Side-chain preferences of a nanobody against a bacterial plasmid stabilization protein

The target is a bacterial plasmid stabilization protein, modelled with this sequence: MYKIFPYKKAVKYYESLDDKTAKRVNNAIEAISKNPFEGAHIKRLRGTHEGKYRYAVGDLRIVYRVNAEDKTILIEAIGPRGDIYK

The binder is a nanobody, numbered sequentially along its chain, and starts as: EVQLVESGGGLVQPGRSLTLSCAASGFTLSTYRAGWYRQAPGKQRELVAAIYEGDTFYADSVKGRFTISRDNAKNSIYLQMNSLRPEDTALYYCAALDFSTFKRYWGQGTQVTVSS

The two are predicted to dock like this:
Amino acid sequence: MYKIFPYKKAVKYYESLDDKTAKRVNNAIEAISKNPFEGAHIKRLRGTHEGKYRYAVGDLRIVYRVNAEDKTILIEAIGPRGDIYK
Amino acid sequence: EVQLVESGGGLVQPGRSLTLSCAASGFTLSTYRAGWYRQAPGKQRELVAAIYEGDTFYADSVKGRFTISRDNAKNSIYLQMNSLRPEDTALYYCAALDFSTFKRYWGQGTQVTVSS
């Protein structure tokens, strides 16, 4: 399993969520930690976000990068689909 | 075993103060992002205050009235609640966020009731 390292803005957004949504995010992060590269909710990002992935949780997105050398997932942002890439 | 135990809740009149305490066991609380949440009847649990490595956060509804602090020697955090209002009535929870798993650990909660 991969280690999780969340950025400050991802932590702040997570802490703003209601309990139901926060639990869905926890389940998503657990799934990402087991296989960060492939899954129904996972897409590789292109363009200015090349080298990153996103995991879809309803209207939310978790944007992350994988440091395979350290087996670490860097959770860069959590947020609404329309806002997450800013 | 990881445990968080809150204390210090009670029934108080509007305008009075309370101090909540949260003691951690089974881990070193200062290495976690620790905080206080509250849940009023029929409402969702909300973040009230958090502390990590000297940085603090406060919800807008409590800024200037509540102060979070940490005592590393006692492995504890505190919430000083001044100028209490009826809308502060809630079950208050201590939490610690584990960055390596992105999960929160919760205490059982302590009830604060602000009423005439």

All structures and effects come from computing and comparing models of the interface, and none is measured.

The first step, R33→D in CDR1 of the binder, is strongly disfavored by the calculation. R33 rests against target E15 and forms a salt bridge with it, whereas the aspartate variant cannot be placed reliably on the target. Reversing the charge probably turns attraction into repulsion. The starting design remains the template, the best design so far, on which the next substitution is made.

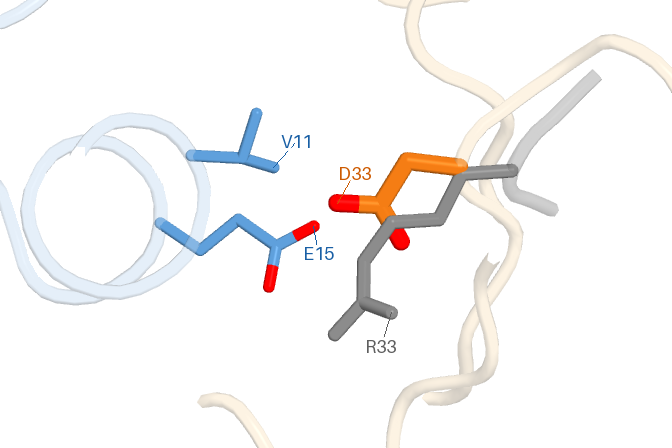
R33→D beside target V11 and E15, with the old side chain gray, the new one orange and target residues blue. Each close-up shows one of several predicted models, with close polar atoms joined by dashes; some don't hold up in repeat predictions, and the text doesn't count them.

With F99→L in CDR3, predicted affinity is much higher. Leucine lies against target P6 and V11 just as phenylalanine did, while binder L97 shifts from target V11 to Y14. The hydrophobic surfaces may fit together better, although the contacts do not fully explain so large a gain. L99 enters the template.

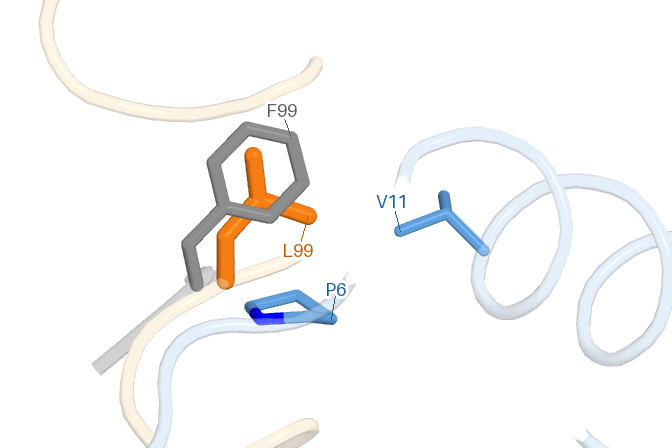
F99→L next to target P6 and V11.

Combining R33→S with T101→L in CDR3 makes the modelled interface deteriorate sharply. Serine hydrogen-bonds to target E15 but gives up arginine's salt bridge and its packing against target V11 and E15. T101 only grazed target I4 and I29, and leucine finds no lasting partner there. Binder Y52 gains a contact with target K8, which apparently cannot compensate.

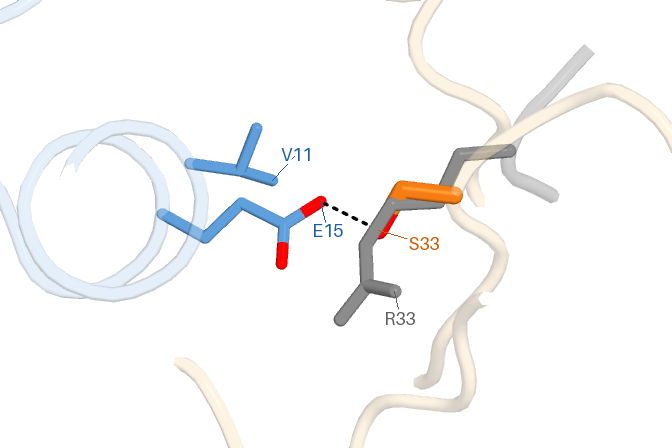
R33→S with target V11 and E15.

The triple substitution R33→N, L97→N and R104→L underperforms badly in silico. In the template, R33 engages target V11 and E15, while in CDR3 L97 meets target Y14 and E15 and R104 leans on Y14. The variant has no dependable binding mode, and the loss cannot be divided among the three changes.

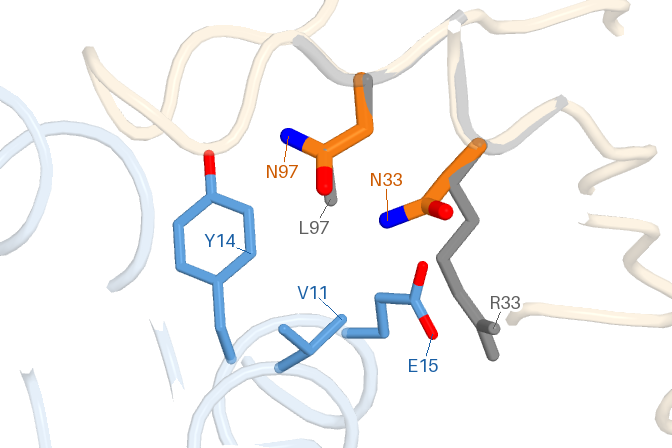
R33→N and L97→N laid onto the template's pose, near target V11, Y14 and E15.

Next, R33→Y together with T101→S is predicted to be very harmful. Tyrosine cannot supply the charge that paired with target E15, and serine trims a residue that only skimmed target I4 and I29. The resulting complex is too uncertain for new contacts to be read.

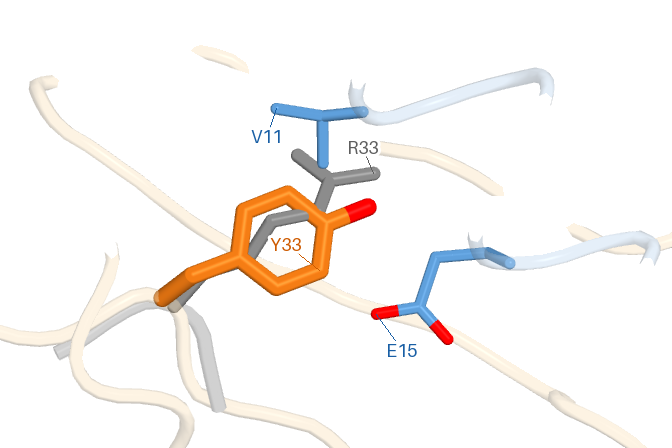
R33→Y alongside target V11 and E15.

L99→M leaves predicted affinity essentially unchanged. Methionine covers target P6 and V11 as leucine does, though binder L97 loses its contact with target Y14. This nonpolar patch seems to accept either side chain, and the template keeps leucine.

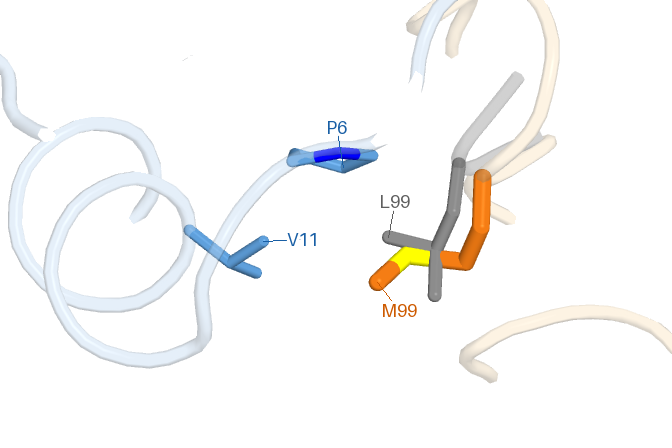
L99→M against target P6 and V11.

Made alone, R33→Y is heavily disfavored. The arginine's contacts with target V11 and E15 again give way to an uncertain placement, so this substitution suffices for a large loss without T101→S. Since acidic, small polar and aromatic replacements all appear in much poorer variants, the position probably needs a long, positively charged side chain.

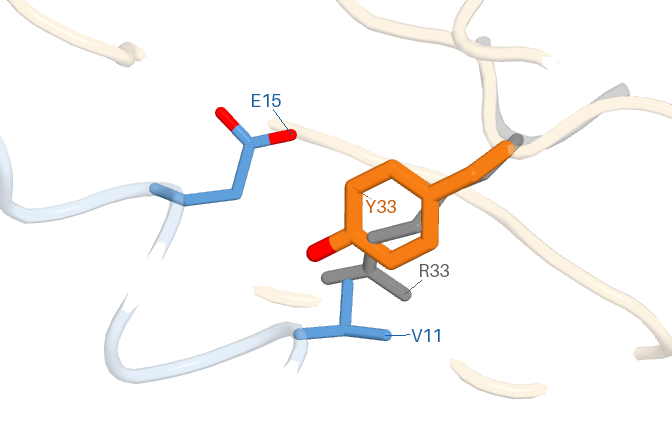
The single substitution R33→Y, with target V11 and E15.

Predicted affinity is lower after S100→L in CDR3. The serine's backbone hydrogen-bonds to the backbone of I4, on a target strand, whereas leucine only brushes that residue. Such a bond does not involve the side chain, so the effect may be indirect, with extra bulk altering how the loop sits. Serine stays.

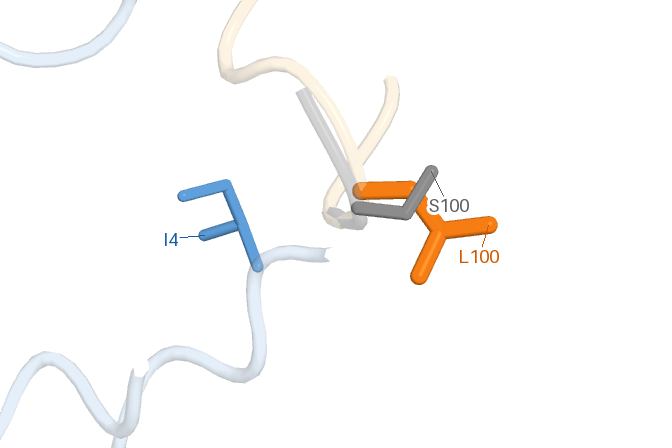
S100→L near target I4.

The pair L29→I in CDR1 and F57→D in CDR2 outperforms the template in silico. Binder position 29 has no persistent target contact with either residue. F57 lay against target K12, and aspartate instead forms salt bridges with both K8 and K12, one turn apart on a target helix. Charge pairing is the likelier source of the gain, but neither substitution is tested alone. Both are carried forward.

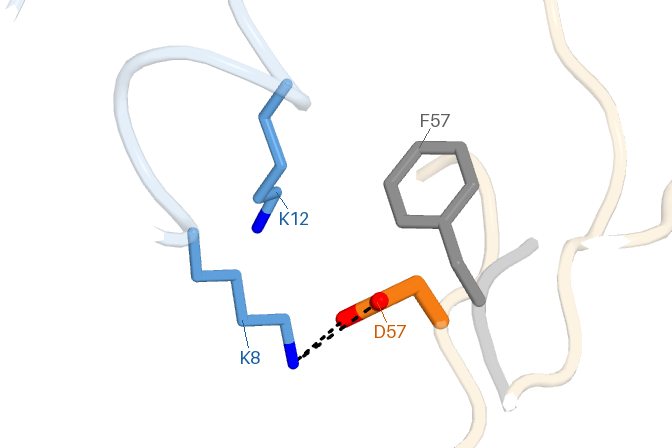
F57→D with target K8 and K12.

When S100→W is combined with R104→Y, the modelled interface deteriorates markedly. S100, only lightly touching target I4 in this template, becomes a tryptophan resting on target K3. Tyrosine preserves the contact of R104 with target Y14, while binder framework residue Q44 loses its hydrogen bond to the backbone of target S16. Bulk at 100 or loss of arginine at 104 could each be responsible.

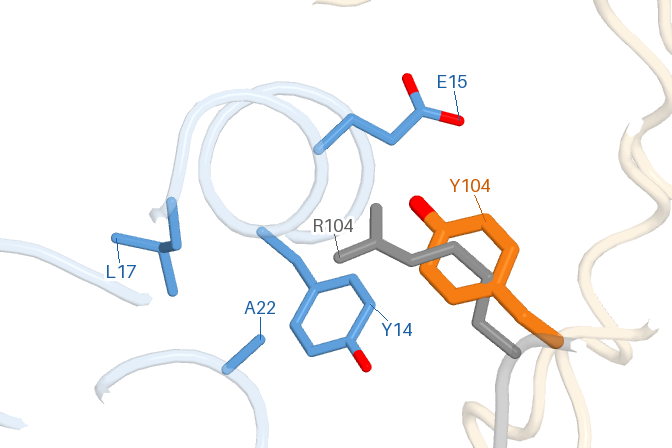
R104→Y among target Y14, E15, L17 and A22.

A step joining R33→Q, D55→I and R104→L gives far lower predicted affinity. It removes the charges behind two salt bridges, from R33 to target E15 and from D55 in CDR2 to target K8, along with the arginine lying on target Y14. No trustworthy arrangement of the complex emerges, and the separate importance of D55 remains unknown.

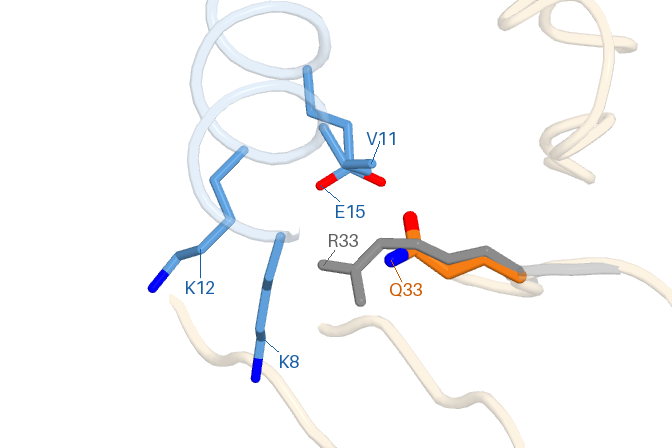
R33→Q superimposed on the template's pose, with target K8, V11, K12 and E15.

The calculation disfavors S100→I. Isoleucine makes the backbone hydrogen bond to target I4, which the template's serine only grazes, but binder F102 loses a backbone hydrogen bond with target Y14. The bond to I4 is therefore no guarantee of a better model. As with leucine, a larger hydrophobic side chain may unsettle the surrounding loop.

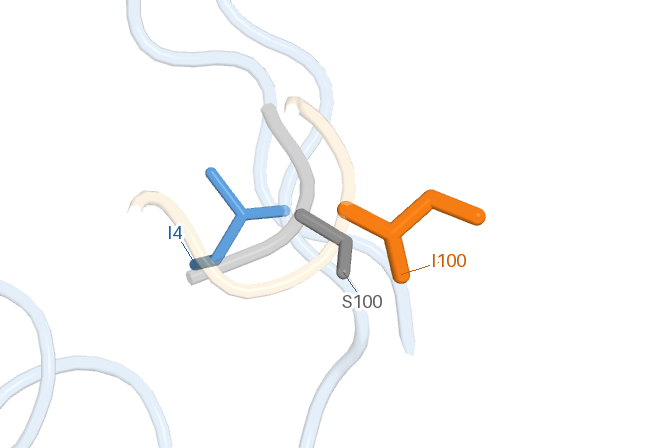
S100→I beside target I4.

L97→A is predicted to be harmful. Leucine reaches target Y14, whereas alanine holds no stable contact with the target, presumably because a methyl group is too short to meet the aromatic ring.

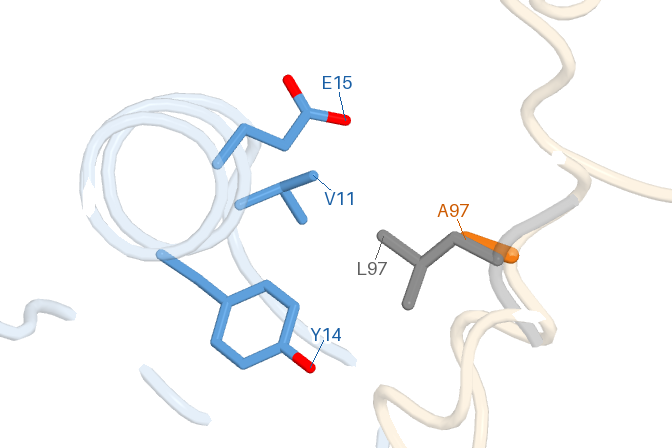
L97→A with target V11, Y14 and E15.

In CDR2, E53→G is computed to be harmless, though of no clear benefit. Neither residue engages the target consistently. The hydrogen bond from binder Q44 to target S16 disappears, which suggests that it matters little. The template retains glutamate.

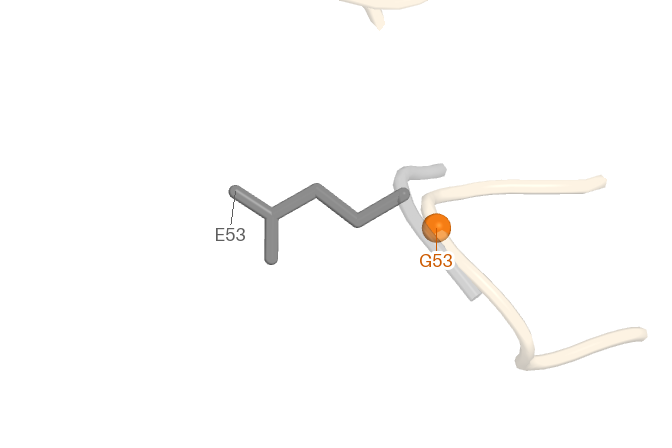
E53→G, with no target residue near enough to be drawn.

R104→V underperforms the template by a wide margin in silico. Arginine lies against target Y14, and the short, branched valine loses touch with the target. Arginine can offer an aromatic ring both a long packing surface and a cation–π interaction, which may also be why the earlier tyrosine variant fares poorly despite keeping the contact.

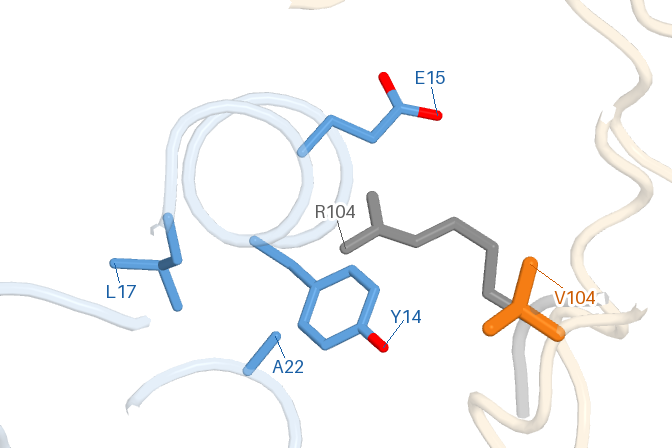
R104→V amid target Y14, E15, L17 and A22.

With E53→G, L99→Y and F102→W together, the modelled interface improves. Position 53 still has no steady partner, and tyrosine keeps leucine's contacts with target P6 and V11. In CDR3, F102 touched target P6, Y14, I29 and I78, with backbone hydrogen bonds to Y14 and N26. Tryptophan gives up I78 and those bonds but adds packing against target I4, V11 and N26, and binder S100 regains its backbone bond to I4. The broader ring plausibly covers this largely hydrophobic surface better. E53→G was neutral alone, which points to the CDR3 changes without distinguishing between them. All three join the template.

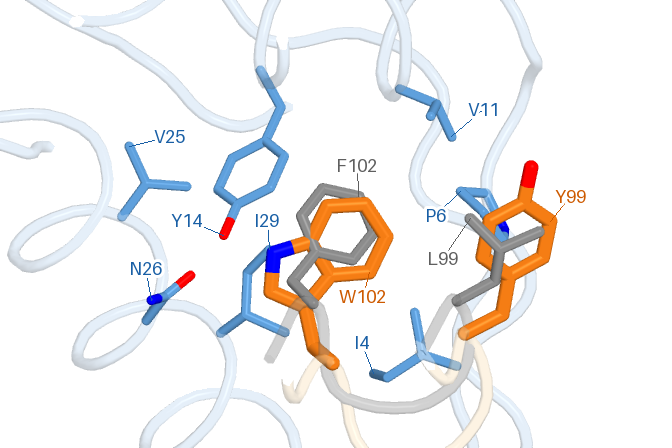
F102→W and L99→Y with target I4, P6, V11, Y14, V25, N26 and I29.

L97→W paired with R104→N lowers predicted affinity greatly. Tryptophan maintains leucine's contact with target Y14, but asparagine loses the one arginine made. Binder Y99 gains packing on target Y14 and a hydrogen bond to E15, while binder W102 lets go of target V11. The result resembles R104→V and may share its cause, although crowding by W97 cannot be excluded. Neither substitution is kept.

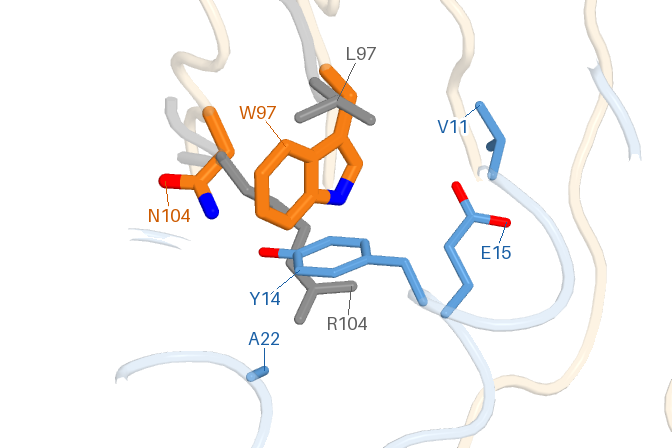
L97→W and R104→N near target V11, Y14, E15 and A22.

The best design overall carries L29→I, E53→G, F57→D, F99→Y and F102→W. It far outperforms the start in silico, has a confidently predicted interface, and reads: EVQLVESGGGLVQPGRSLTLSCAASGFTISTYRAGWYRQAPGKQRELVAAIYGGDTDYADSVKGRFTISRDNAKNSIYLQMNSLRPEDTALYYCAALDYSTWKRYWGQGTQVTVSS

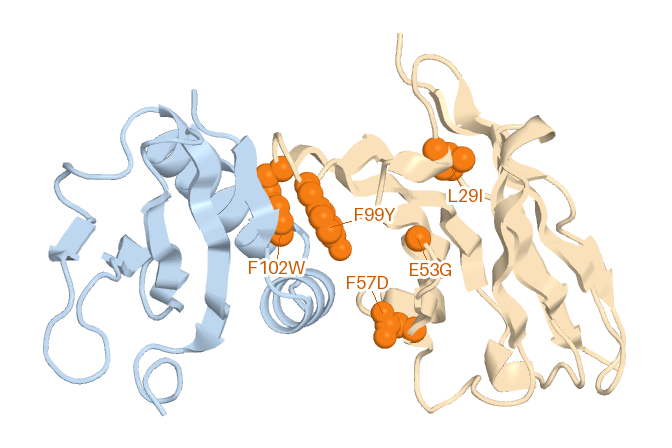
The whole final complex, with the target pale blue, the binder pale orange and side chains that differ from the start as orange spheres.

Against this target, the predictions favor a binder that combines hydrophobic packing by CDR3 with complementary charges. W102 and Y99 together cover the surface around target P6 and V11, with W102 extending to I4, Y14, N26 and I29. Leucine and methionine also serve at binder position 99, where phenylalanine does much worse than leucine. Target Y14 is best met by leucine at 97 and arginine at 104, and a small serine is preferred at 100, beside the target strand.

Among the charges, binder R33 opposite target E15 has the firmest support. The favored design also sets aspartates at 55 and 57 against the target's K8 and K12 patch. Its framework places Q44 at target S16 and D18, R45 at D19 and L47 at E15, though these three positions are never varied. The calculations argue against replacing R33 or R104, shortening L97 to alanine, or putting a bulky hydrophobic side chain at position 100.